# Side-chain changes in a minibinder against a NUDIX hydrolase

The binder covered a broad surface of a NUDIX hydrolase from Thermomonosporaceae: an exposed strand edge, a neighbouring hydrophobic patch, and flanking helices and loops rich in arginine. All structures and binding effects described here were model predictions, and experiments might show something different.

Target sequence: MKIPFGVPRHARGRYGSLVARIWRRLGGRAQWRLARLRHQTFLVYAGGIVRDEKGRILLLRHRMWPAYRAWGLPGGYVNAGERLEDGVTREVREETSLEVSVTGPPLRLDSGFQHRIEAYFEALLVGGRLEIDAAEILEARWCALDALPDEMSPRLRTVIRALDLATG

Starting binder, 83 residues: SFPEELARAYNGKLARIGPERPMFLFERPSREAAEKFAKEMREELEKLAKDPKSPVKDYEVYAVLHVDNGRESWVALVVIQLR

Folding the sequences together gives this model.
Amino acid sequence: MKIPFGVPRHARGRYGSLVARIWRRLGGRAQWRLARLRHQTFLVYAGGIVRDEKGRILLLRHRMWPAYRAWGLPGGYVNAGERLEDGVTREVREETSLEVSVTGPPLRLDSGFQHRIEAYFEALLVGGRLEIDAAEILEARWCALDALPDEMSPRLRTVIRALDLATG
Amino acid sequence: SFPEELARAYNGKLARIGPERPMFLFERPSREAAEKFAKEMREELEKLAKDPKSPVKDYEVYAVLHVDNGRESWVALVVIQLR
């Protein structure tokens, strides 16, 4: 008798007992290493939509980006072993000396780029004094959502606009 | 393997952030379904993370809107840090 895989009809025991049984059947960590060798690694970019109390967002003008699209969100690639939200707080601190708190789940994931996924988190300013890393950042600006710089990529503008519609 | 079996069990897409860090996208038919799946998966991964013999060292689980070349779907994003 075949039982449909992936959609238990009863939803009994939620999903956890299946996860534990899969783990036991596979014989532990050695089999995980073999499976790891068969999958491509993705880069995960974590970007922060950092808000002040007036609802403005923090934008950075990047030294190494083309001038016509140099403005963007603080963020960077997530390190090995680092939680996604910790990547946001680390990058904001590194780039701006600000301390932020991620306030919820990512607002949006974007993909369509080969081997890359971008996660966008909302974060609240909780401390620190703005001091840019001049090696990488030319300028920082708190922008109203209806007054974003023109020198920003269309994709990033779309992401920020989606947030504006969600927050109203 | 454990990541492959988990992905197959729930019809998820599997990727990795690093060698010991599988990432799963489990498409669900609605926001509410993704949230329910995420809650239940989080509860089970928490139990596994507390068991030092399990493969799970840490985890993140979110329900989130995924946009892939303009196609929108609600997913449960599951990231597992392996021991």

At the start, the binder's third strand paired with the backbone of target L109 and S111. Its first strand lay against target F42 and V44, and its first helix reached target W23, W32 and H39.

## Round 1: G18T and V67L

Binder G18, in the first strand, had no stable target contact, while V67, in the third, rested on target R108 and took part in the strand pairing. Together, the changes were predicted to impair binding and were dropped.

T18 touched target A80, and L67 added target D110 to the valine's contacts. However, the binder shifted and its N69 lost a backbone hydrogen bond to target S111. Frayed pairing may explain the setback, though neither change could be blamed alone.

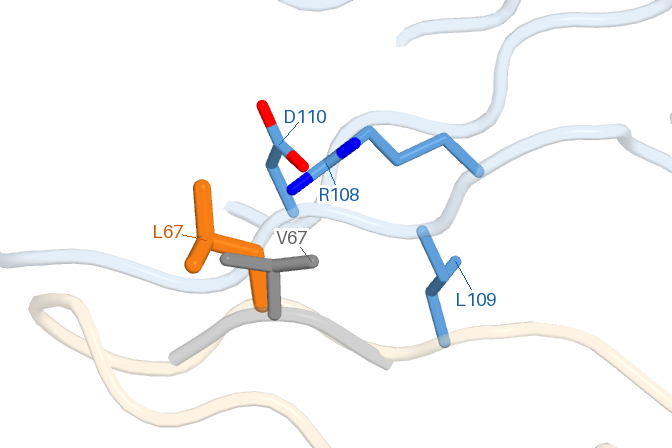
V67L beside target R108, L109 and D110, with the old side chain gray, the new one orange and target residues blue. Here and below, any dashes link polar atoms that lie close in one sampled model; the discussion ignores those that don't recur across predictions.

## Round 2: N11W

Binder N11 sat in a loop with no lasting partner on the target. Tryptophan left predicted binding about the same and was not kept. Although the binder moved, the large ring found no partner either, so it probably buried little target surface.

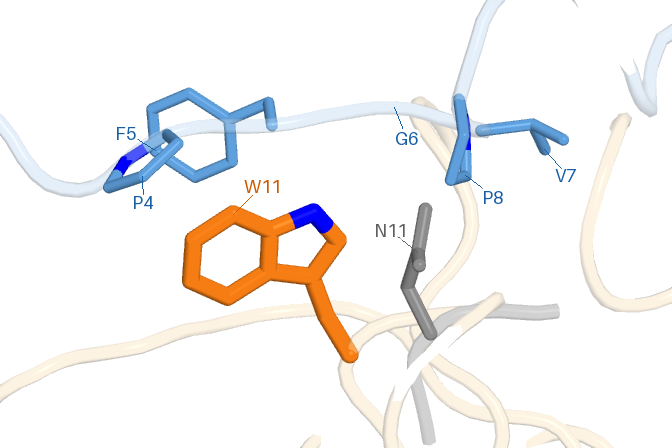
N11W with the target stretch from P4 to P8.

## Round 3: I17Y

In the first strand, binder I17 leaned on target V44. The tyrosine variant came out level in the prediction, so isoleucine stayed.

Y17 kept that contact, reached target V78 and L84, and hydrogen-bonded to the backbone of target E82. Meanwhile, binder D68 and N69 lost hydrogen bonds around target S111, which may have offset the gains.

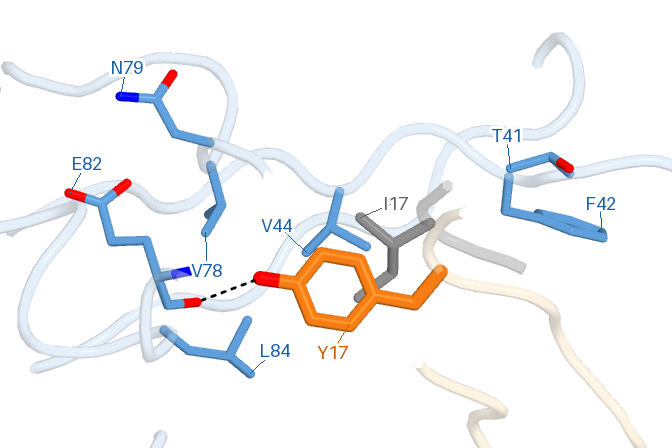
I17Y among target V44, V78, E82 and L84.

## Round 4: R83Y

The binder's last residue, R83, only grazed target R29. Replacing it with tyrosine made no appreciable difference to predicted binding, and the change was set aside. The ring settled against target R29 and removed a pairing of like charges, but a contact at a potentially mobile chain end may be worth little.

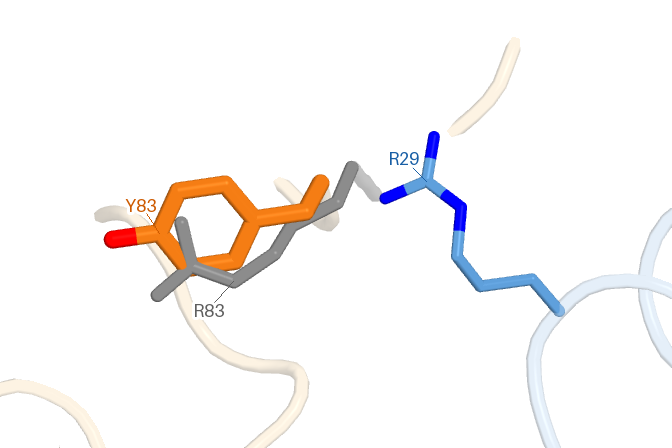
Binder R83Y next to target R29.

## Round 5: E20D and F37V

Binder E20, in a loop, brushed target R29, and F37, in the second helix, had no consistent target contact. The prediction placed this pair alongside the best design so far, and neither change was retained.

D20 formed a salt bridge with target R36, and V37 met target Y15. The binder also shifted, and its R21 no longer lay against target E82, suggesting an exchange of contacts with no net benefit.

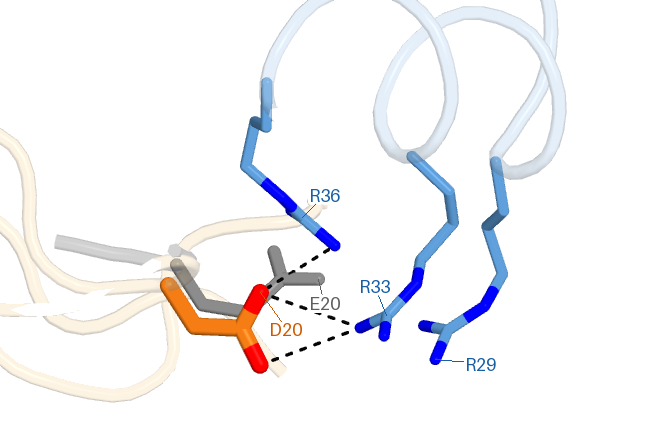
E20D near target R29, R33 and R36.

## Round 6: A9N

Binder A9, in the first helix, made glancing contact with target I22. Predicted binding was essentially unchanged with asparagine, so alanine remained. In the shifted complex, N9 only skimmed target R25, and its amide apparently found no hydrogen bond to the target.

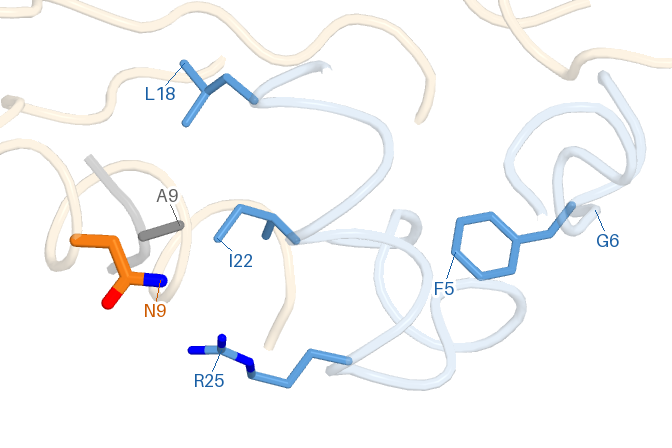
A9N with target L18, I22 and R25.

## Round 7: V67A

Binder V67 touched target R108 and shared backbone hydrogen bonds with target L109 and S111. Trimming it to alanine proved neutral in the prediction, and the starting sequence remained the best design so far.

A67 lost the packing but kept the backbone bonds, while binder E72 gained a salt bridge to target R108. Strand pairing uses main-chain atoms, which may be why a smaller side chain was tolerated.

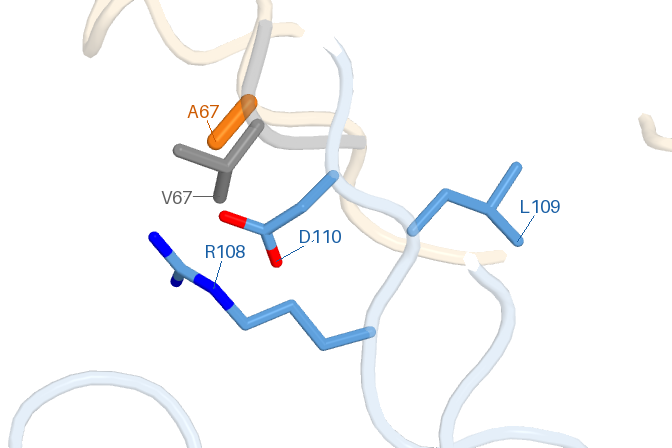
V67A beside target R108, L109 and D110, with the old binder laid onto the new pose.

## Round 8: N11F

Binder N11, the loop residue without a steady partner, was changed to phenylalanine. The variant finished neither ahead nor behind in the prediction and was not adopted. F11 made only faint contact with target P8. As with tryptophan, the ring seemed poorly placed to bury itself against the target.

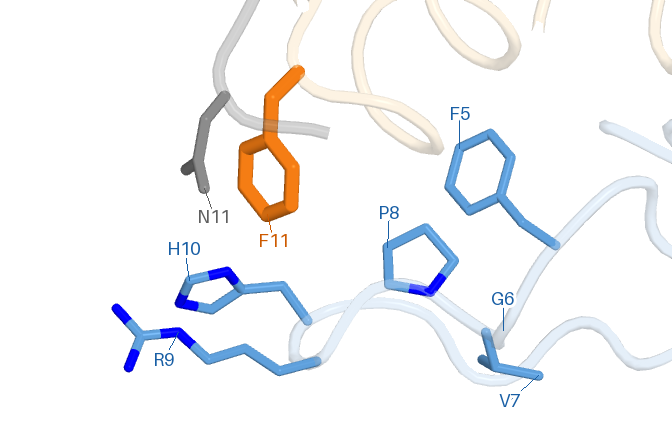
N11F along target residues F5 to H10, including P8.

## Round 9: A15L

Binder A15, in the first strand, presented its methyl group to target F42. Leucine was predicted to improve binding by a large margin, and this variant became the best design so far.

L15 contacted both target F42 and I117, the latter previously touched by binder M23. The longer, branched side chain probably filled hydrophobic space that alanine had left open. Elsewhere, binder S1 gained contact with target Q31 and W32, and binder E4 formed a salt bridge with target R38.

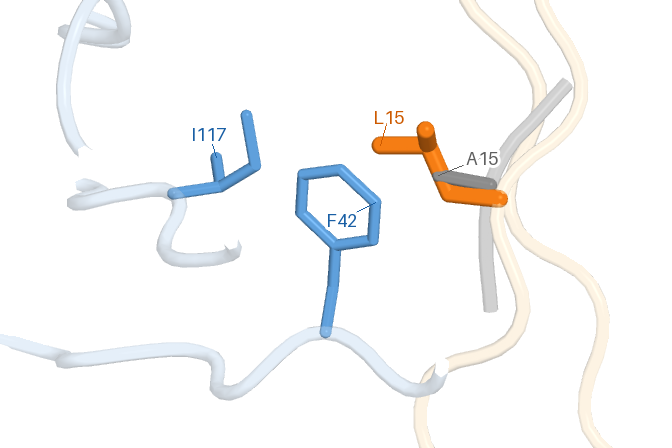
A15L with target F42 and I117.

## Round 10: P3S and F37I

In the design carrying L15, binder P3 of the first helix lay against target W32, while binder F37 still lacked a stable contact. The double change came out behind in the prediction and was discarded.

Neither new residue held on to the target, and in the shifted binder, S1 also left target W32. Proline rings stack well on aromatic faces, so losing that contact was a plausible cause, although the two changes were not separated.

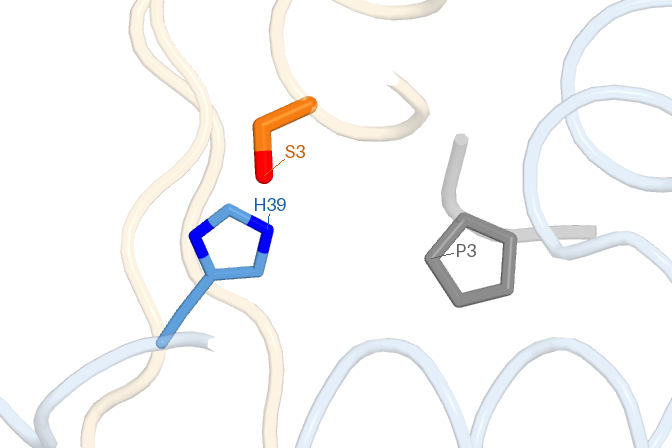
P3S near target H39, with the old binder laid onto the new pose.

## Round 11: Y10L

From the first helix, binder Y10 nestled against target Y15 and L18 and hydrogen-bonded to the backbone of that Y15. The change was predicted to impair binding, so tyrosine stayed.

L10 scarcely reached target V19, and the helix's contacts rearranged, bringing binder L6 onto target I22 and W23. Leucine lacks both the reach and the hydroxyl of tyrosine, and the new contacts apparently did not compensate.

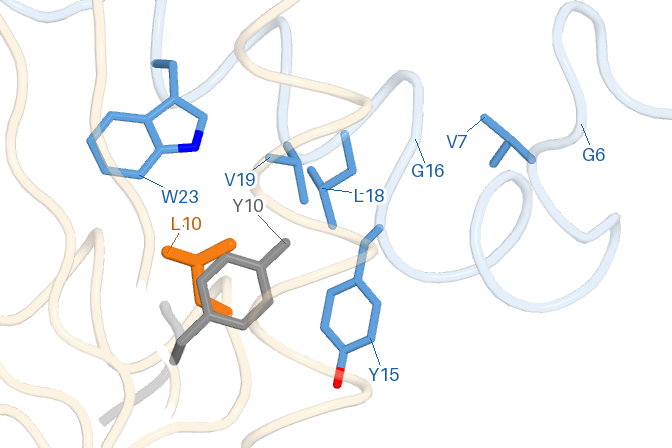
Y10L among target Y15, L18, V19 and W23.

## Round 12: L14K

Binder L14, in the first strand, was tucked against target W32 and H39. With lysine there, the design fell behind in the prediction and was not pursued.

K14 made no lasting target contact, and the binder moved. Burying a charge against aromatic rings means giving up favorable interactions with water, which probably made lysine a poor substitute.

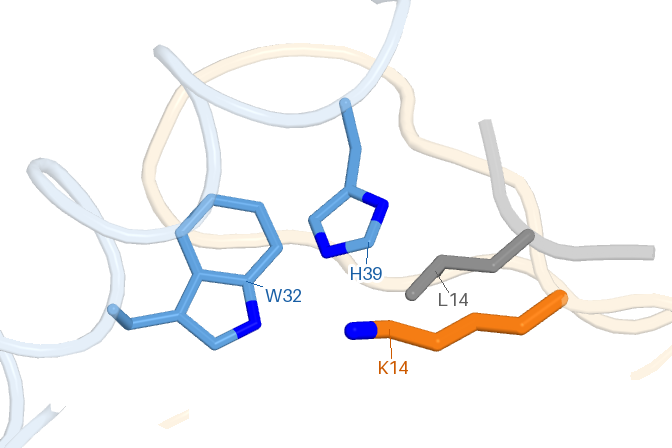
L14K beside target W32 and H39.

## Round 13: E44Y and V79I

Binder E44, in the second helix, touched target G16 and V19, while V79, in the fourth strand, just reached target L84. The pair came out ahead in the prediction, and both changes joined L15 in the best design so far.

In the rearranged complex, Y44 lay against target I3, P4 and F5 and hydrogen-bonded to the backbone of target K2. Binder Y10 engaged the same segment. I79, one carbon larger than valine, made fuller contact with target L84. Either change could have helped by covering nonpolar surface, but neither was tested alone.

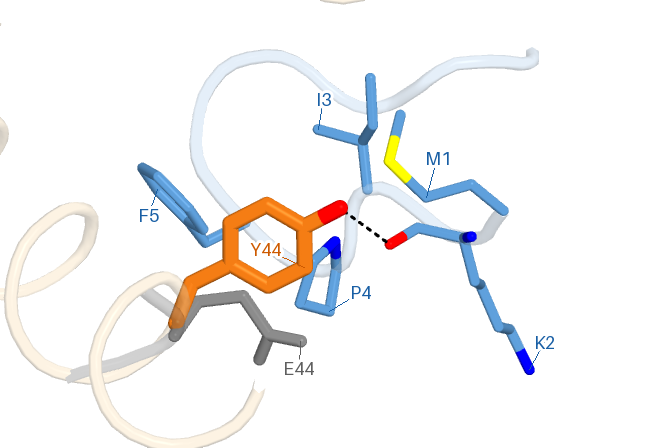
E44Y with target residues M1 to F5, the old binder laid onto the new pose.

## Round 14: P22Y

Binder P22, in the second strand, had no regular contact with the target. Tyrosine was predicted to improve binding and was carried forward.

Y22 only brushed target W32 and R36, too little to explain the result directly. The binder shifted, however, bringing its R16, M23 and L25 against target R36, I117 and L109, respectively. Proline restricts the backbone and lacks an amide hydrogen, so replacing it may have let the strand sit better.

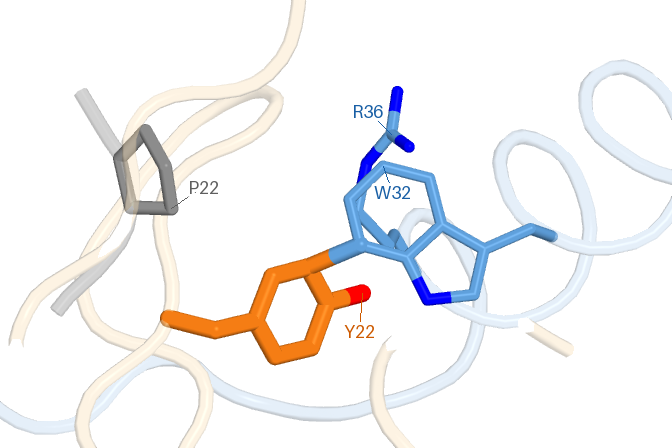
P22Y near target W32 and R36.

## Round 15: S54F

Binder S54 occupied a loop with no persistent target contact. Predicted binding held steady with phenylalanine, and serine was retained. F54 also failed to engage the target, suggesting that its added hydrophobic surface went unused.

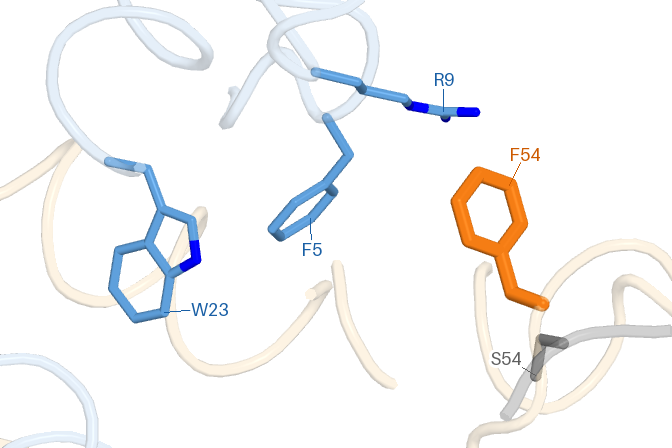
S54F with target F5, R9 and W23.

## What this target wants from a binder

The best design overall came from round 14 and carried A15L, P22Y, E44Y and V79I. It came out far ahead of the start in the prediction, with a confidently modelled interface.

Final sequence: SFPEELARAYNGKLLRIGPERYMFLFERPSREAAEKFAKEMREYLEKLAKDPKSPVKDYEVYAVLHVDNGRESWVALVIIQLR

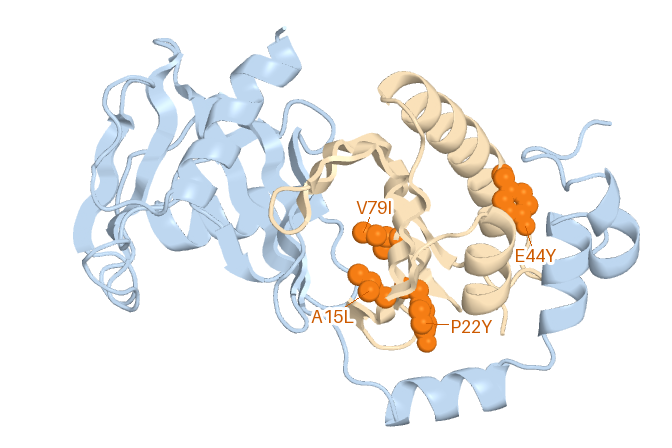
The whole final complex, with the target pale blue, the binder pale orange and side chains that differ from the start as orange spheres.

The predictions favored a paired strand supported by hydrophobic packing. Binder L65 and V67 supplied backbone hydrogen bonds to target L109 and S111, while binder Y62 and V64 covered target P106. Leucine at binder position 15, against target F42 and I117, gave the clearest single gain. Nonpolar binder residues also met target V44 (I17 and M23), L109 (L25 and L77) and W32 (P3 and L82). Acidic binder residues D58 and E20 formed salt bridges with target R83 and R36, respectively.

The predictions also preferred tyrosine over proline at binder position 22, and Y44 together with I79. Of that pair, only I79 kept a clear target contact in the final model.

The changes to avoid, in the backgrounds tested, were lysine at binder position 14, leucine at 10, and the pairs G18T with V67L and P3S with F37I. Aromatic rings at binder loop positions 11, 54 and 83 brought no predicted benefit. Added bulk was favored most where a small side chain already pointed into the target's hydrophobic patch.